# Tuning a minibinder against a rubrerythrin family protein

The surface this binder covers is mostly helical, with a cluster of arginines at one end and an exposed tryptophan and phenylalanine at the other. It belongs to a rubrerythrin family protein from Bacillales.

Target: MDEKQRQRVIRELNRFLRGRYMGIHQYEYLISHAKEPKVRELLQEFQQHAKLGAQKIAKRIQDLGGQAVDGVGVMGELREWMQTFREPPQNSRDILHDALLGENKYGIHFSHRMVAGDLDEESKRIVDTVLEEDQKRVDQLKKQLQLLPTP

Starting minibinder, 72 residues: SIVKRLEAELKEALKEVKDEEKADNAFDAAVGVFREVKKAYKSGEITLSEARSLFKKAEAVFDAYFEVIANS

Structure prediction before any mutation:
Amino acid sequence: MDEKQRQRVIRELNRFLRGRYMGIHQYEYLISHAKEPKVRELLQEFQQHAKLGAQKIAKRIQDLGGQAVDGVGVMGELREWMQTFREPPQNSRDILHDALLGENKYGIHFSHRMVAGDLDEESKRIVDTVLEEDQKRVDQLKKQLQLLPTP
Amino acid sequence: SIVKRLEAELKEALKEVKDEEKADNAFDAAVGVFREVKKAYKSGEITLSEARSLFKKAEAVFDAYFEVIANS
């Protein structure tokens, strides 16, 4: 992989990593408002998986000689900010719906672009693994939303 | 005023984020505005209503970022 391609891969992985951190912040915010233990524990599981996915992407960036975007600084500022300025969710349905919106907004849309070929084979494999986990979370969120009564 | 300055920064970031080449820097600039909004609110320089308005504008930059990156 030549240096120009390496820099493009690092940039694309960092774009993906920004989405991972936004999703992690969204989960942290929603967990803090989840009063139903079953919902809270589901979101905690999803956030843990998202954090592990972010670590895989950051490690790949570092293995390529790049610098991963700062998850700690972003995570601390965005979480506190969401808690201070956002209108809180009203119930478990709103929480699950907001989690689903966050997963769609911050992550899944990258698959189209990455299949189109900016990434090397190893980076594609890592991203595909993370996106498969995202799809599983999306499927579970949709299932849980269908089990709840409509307002 | 600090509100007008931050609004102008977010308006510029929203314009720039739509250009894929500038998008990463525009996203990072909007993150920086978040820090300033939080600081200004905690110091009493801006009201809760003003902070919420700036927050929504910064969220628009983030939403536009992920849309541009997904479609470019």

Every verdict on binding here comes from scoring predicted structures, so structures and outcomes alike are computed, not measured. Each round is compared with the baseline, the best design so far, and its swaps carry forward only if it ranks higher. Swapped residues are always the binder's, and the partners they touch are the target's.

## Round 1: F62→W

F62, on binder helix 3, rests against M22, L78 and W81. With tryptophan, the ranking hardly moves. The larger ring keeps only M22, and the contacts don't explain why that costs so little.

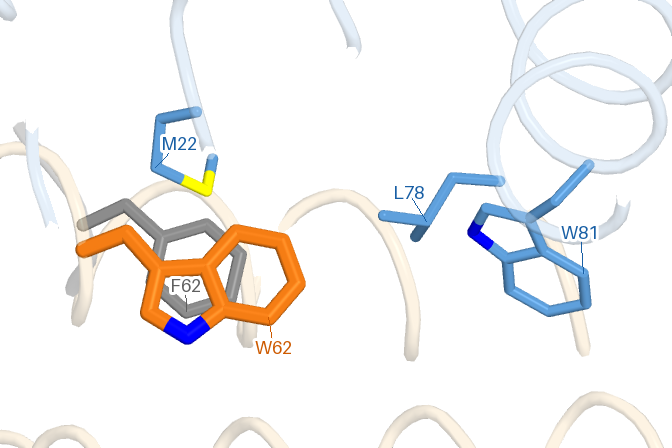
F62→W beside M22, L78 and W81, with the old side chain gray, the new one orange and target residues blue. Here and below, any dashes link polar atoms that lie close in one sampled model; only those that persist from model to model count as bonds in the text.

## Round 2: R35→N + F66→D

R35 on helix 2 forms a salt bridge with E77, while F66 on helix 3 covers R18, G19, M22 and Y106. The pair of swaps is expected to reduce affinity. The binder sits differently, with N35 lacking a steady partner and D66 only grazing R15, M75 and R113. A small charged group probably replaces a packed ring poorly, though either swap could contribute.

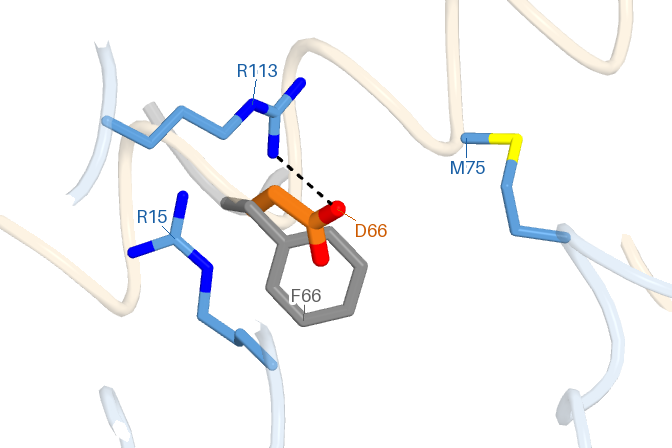
F66→D near target R15, M75 and R113, with the old binder laid onto the new pose.

## Round 3: E20→I + F55→I

E20 on helix 2 pairs with R15 and R113 but lies near the like-charged E12. F55 on helix 3 touches W81, F85 and R86. This variant ranks level with the baseline. I20 packs against R15 and keeps a backbone hydrogen bond to it, while I55 retains W81 and F85. Relief from E12's repulsion may offset the lost salt bridges.

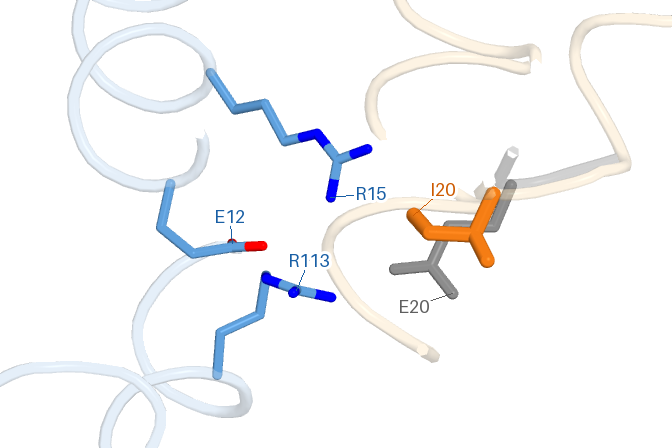
E20→I with target E12, R15 and R113.

## Round 4: F34→A

F34, on helix 2, leans on L78 and W81. The modelled interface improves with alanine, and A34 joins the baseline. It still touches W81, and the binder's F55 now reaches M82. A smaller side chain plausibly lets the helices settle around the target's tryptophan.

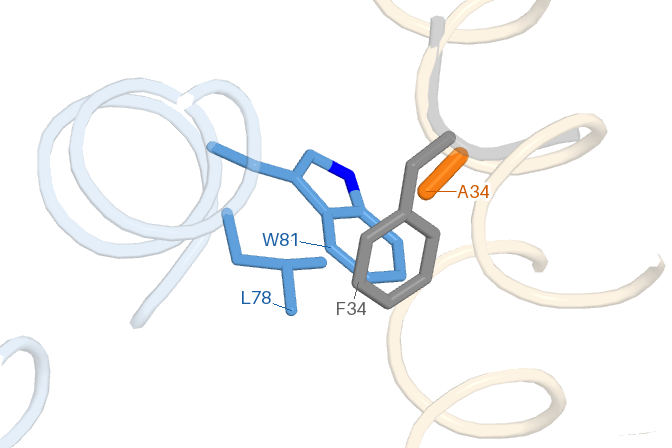
F34→A with target L78 and W81.

## Round 5: E20→L + A34→I

E20 bridges to R15 and R113, and A34 touches W81. Together, the swaps rank lower. L20 stays against R15 without the salt bridges, while I34 meets both L78 and W81, as phenylalanine did. Since a similar swap at 20 is tolerated in round 3, renewed bulk at 34 is the likelier cause.

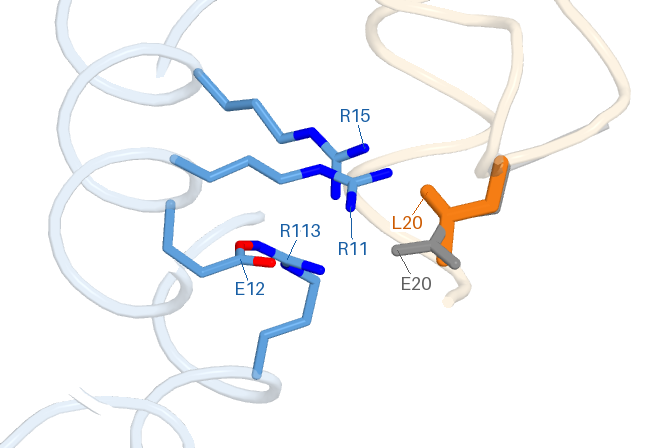
E20→L with target R11, E12, R15 and R113.

## Round 6: I69→R

Near the end of helix 3, I69 lies against R15 and R113, with a backbone hydrogen bond to the latter. The arginine variant is less likely to bind, by the model. R69 gains a salt bridge to E12 but brings positive charge close to R15, which may outweigh the gain.

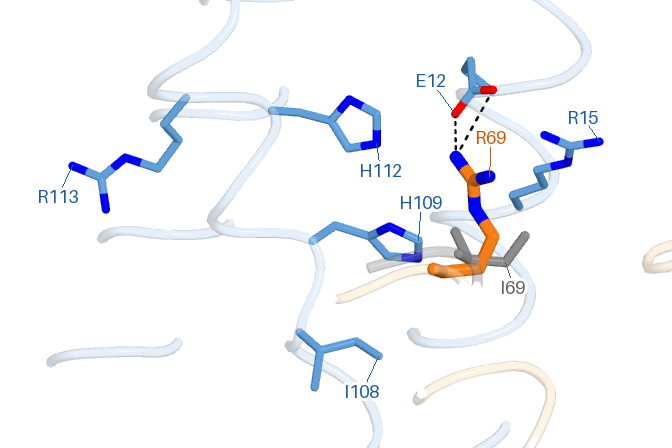
I69→R with target E12, R15, H109 and R113.

## Round 7: V31→A

V31 on helix 2 contacts V74. Trimming it to alanine leaves predicted affinity about the same. A31 only brushes V74, suggesting that this contact contributes little.

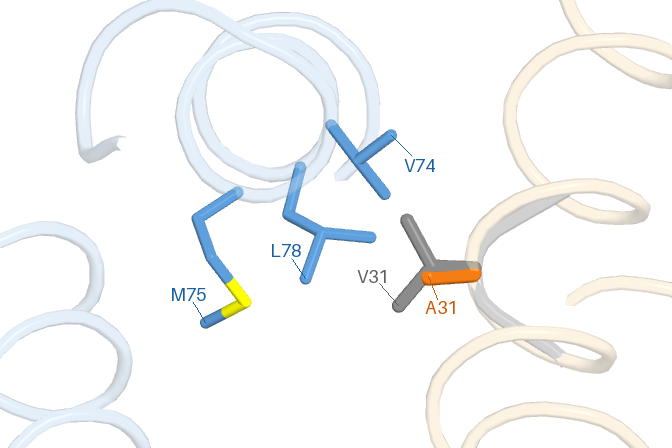
V31→A with target V74, M75 and L78.

## Round 8: D24→K

D24, on helix 2, forms salt bridges with R15 and R18. Reversing its charge is expected to reduce affinity sharply. The model cannot place the binder reliably, so new contacts are unknown, but repulsion between lysine and the arginines is a likely cause.

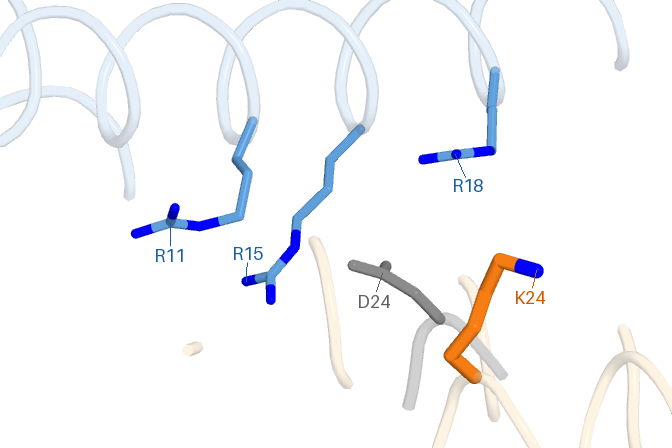
D24→K with target R11, R15 and R18.

## Round 9: E20→D + F66→G

E20 pairs with R15 and R113, and F66 lies across R18, G19, M22 and Y106. The modelled interface deteriorates badly. D20 keeps those salt bridges and adds R11, whereas G66 makes no lasting contact. Losing the ring looks responsible, although it is not tested alone.

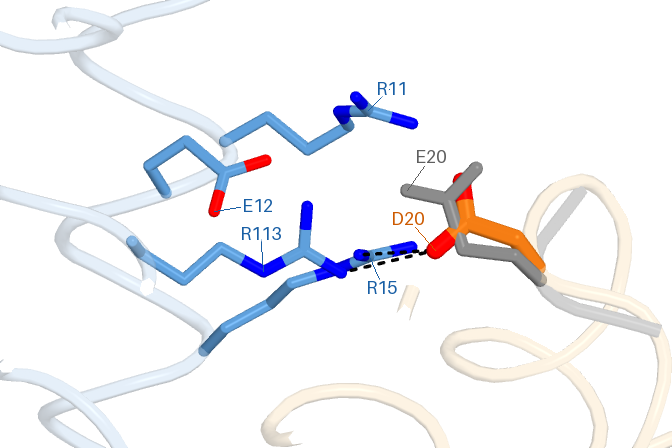
E20→D with target R11, E12, R15 and R113.

## Round 10: R35→N

In this baseline, R35 rests against E77. Asparagine makes no real difference to the ranking. N35 touches E77 too, and this tolerance points to F66→D as the probable trouble in round 2.

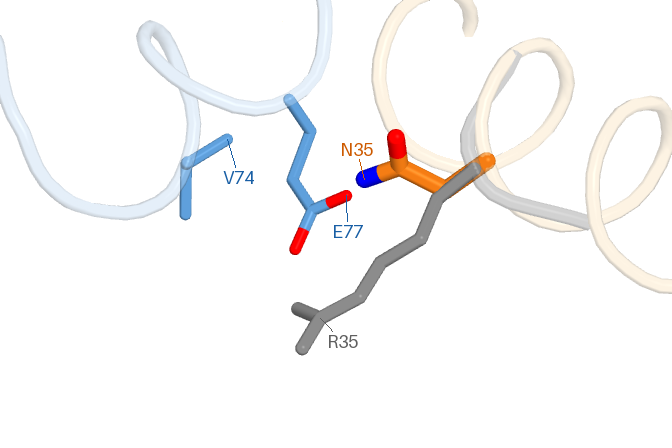
R35→N with target V74 and E77.

## Round 11: I69→Y

I69, against R15 and R113, now becomes aromatic. The design ranks lower. Y69 hydrogen-bonds to R15 and contacts R15, F110 and R113, but the backbone bond to R113 is gone. Arginine loses it too, so larger side chains may displace this end of the helix.

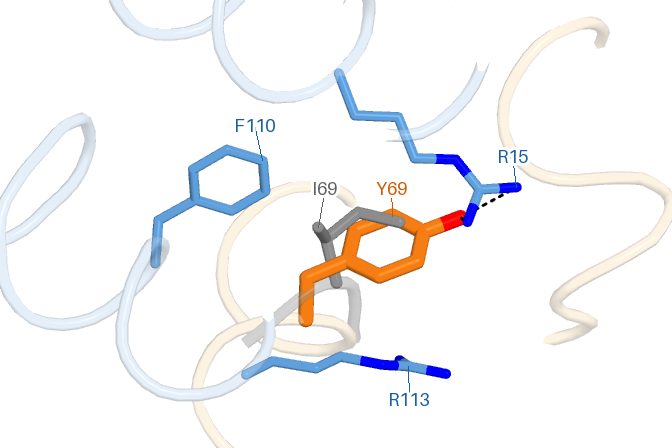
I69→Y with target R15, F110 and R113.

## Round 12: A51→G + F62→W

On helix 3, A51 touches F85, and F62 meets M22 and L78. The combination is expected to enhance affinity, and both swaps enter the baseline. G51 barely reaches F85, while W62 adds W81 to the old partners. Extra room for F85 may help, but round 1 tests W62 on a different baseline, so neither swap can take sole credit.

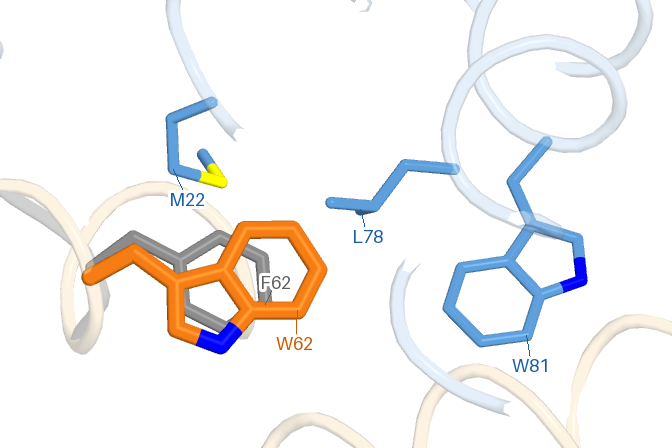
F62→W with target M22, L78 and W81.

## Round 13: E59→W

E59 on helix 3 makes a salt bridge with R86. With tryptophan there, the modelled interface deteriorates. W59 reaches M22 and M82 and hydrogen-bonds to Y106, but the bridge disappears and the binder's V31 and R35 lose hold of W81. The new packing apparently fails to repay those losses.

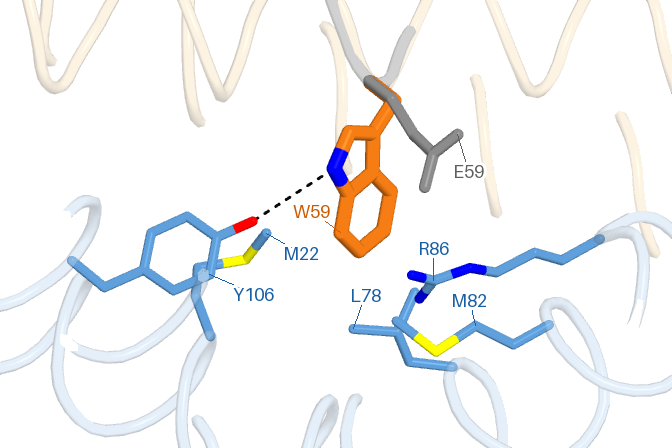
E59→W with target M22, M82, R86 and Y106.

## Round 14: K38→F

K38 on helix 2 pairs with E80 and lies along W81. By the model, the phenylalanine variant is more likely to bind, and it becomes the baseline. F38 nestles among E80, W81, T84 and F85. Covering this aromatic patch seems worth more than an exposed salt bridge, for which water competes.

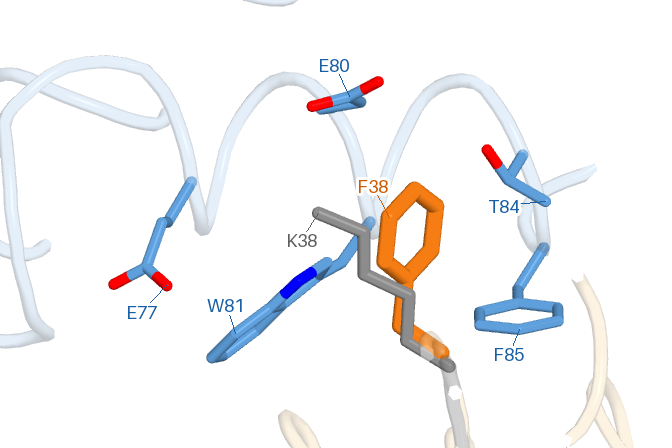
K38→F with target E80, W81, T84 and F85.

## Round 15: G51→L

G51 only skims F85. Leucine in its place ranks far lower. L51 presses on F85 and the binder shifts, pulling its V31 and A34 off W81 and breaking its E20 bridge to R113. The side chain probably acts as a wedge.

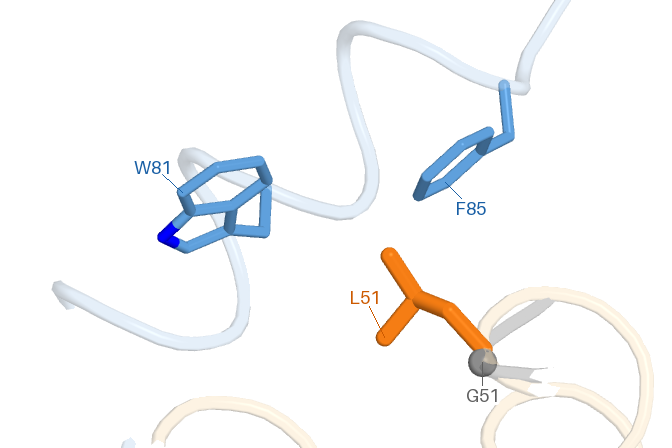
G51→L near target W81 and F85, with the old binder laid onto the new pose.

## Round 16: R52→H

R52 on helix 3 packs against F85, hydrogen-bonds to its backbone and pairs with E87. Histidine is expected to reduce affinity. H52 keeps only the hydrogen bond, presumably being too short and too weakly charged for the rest.

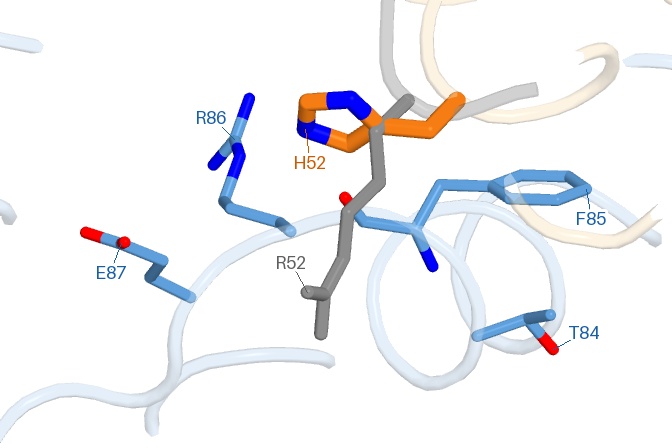
R52→H with target T84, F85, R86 and E87.

## Round 17: D63→Q

D63, on helix 3, forms a salt bridge with K105. The modelled interface holds steady with glutamine. Q63 still rests on K105, so the charge pairing appears dispensable.

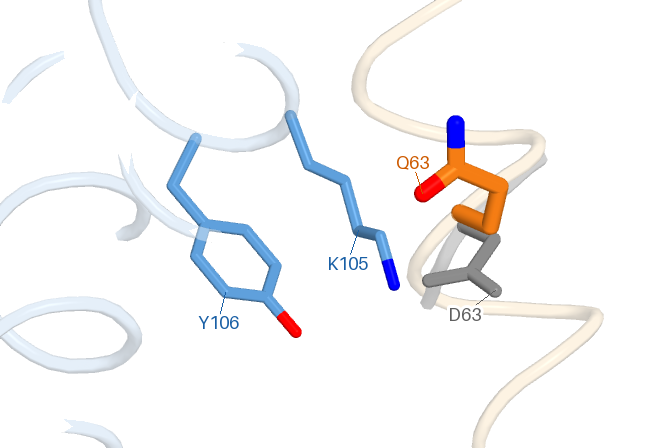
D63→Q with target K105 and Y106.

## Round 18: G51→I + R52→N

G51 scarcely meets F85, while R52 holds F85 and E87. Swapping both leaves the design far less likely to bind, by the model. I51 contacts W81 and F85, and N52 only grazes F85. The same W81 and R113 contacts vanish as in round 15, suggesting another wedge, perhaps compounded by losing the arginine.

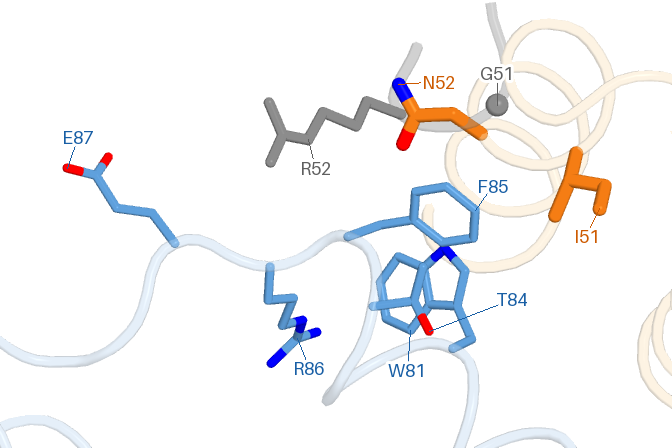
G51→I + R52→N with target W81, F85 and E87.

## Round 19: D24→N

D24, paired with R15 and R18, becomes its neutral look-alike. The variant ranks lower. N24 packs against R18 and hydrogen-bonds to it, but the salt bridges go, as does the one from the binder's E20 to R15. Taken with round 8, this suggests that the negative charge itself matters.

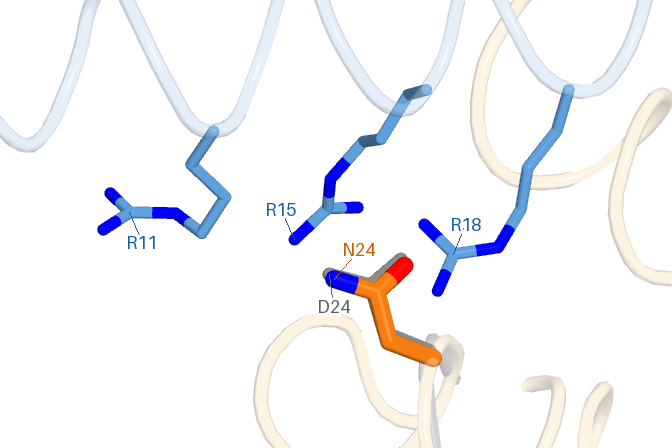
D24→N with target R11, R15 and R18.

## The final design: F34→A + K38→F + A51→G + F62→W

The best design is the one from round 14. It ranks far higher than the start, and its interface is predicted with confidence.

Final sequence: SIVKRLEAELKEALKEVKDEEKADNAFDAAVGVAREVFKAYKSGEITLSEGRSLFKKAEAVWDAYFEVIANS

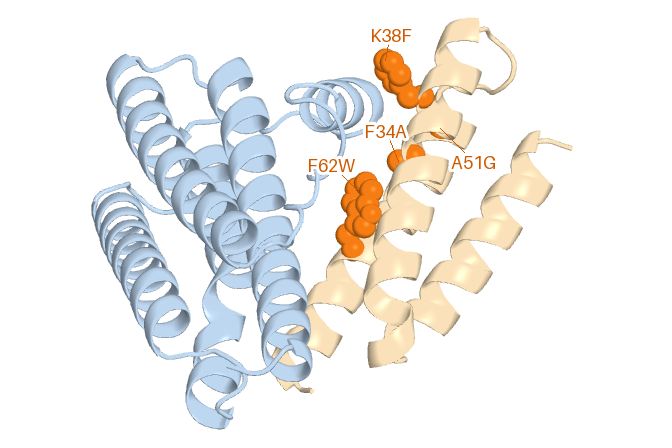
The final complex, with the target pale blue, the binder pale orange and side chains that differ from the start as orange spheres.

## What this target wants

At the arginine end, the predictions favor aspartate at binder position 24, facing target R15 and R18. Neutralizing it lowers the ranking, and reversing it does so far more. Isoleucine suits position 69 better than arginine or tyrosine, and paired swaps suggest keeping phenylalanine at 66.

Around target W81 and F85, they favor small residues at binder positions 34 and 51, phenylalanine at 38, and tryptophan at 62 when paired with G51. The binder's R52 and E59 supply matching charges for target E87 and R86, while binder positions 31, 35 and 63 tolerate the swaps tried. Above all, the predictions argue against positive charge at 24 and bulk at 51, where added local contact appears to unseat the rest of the interface.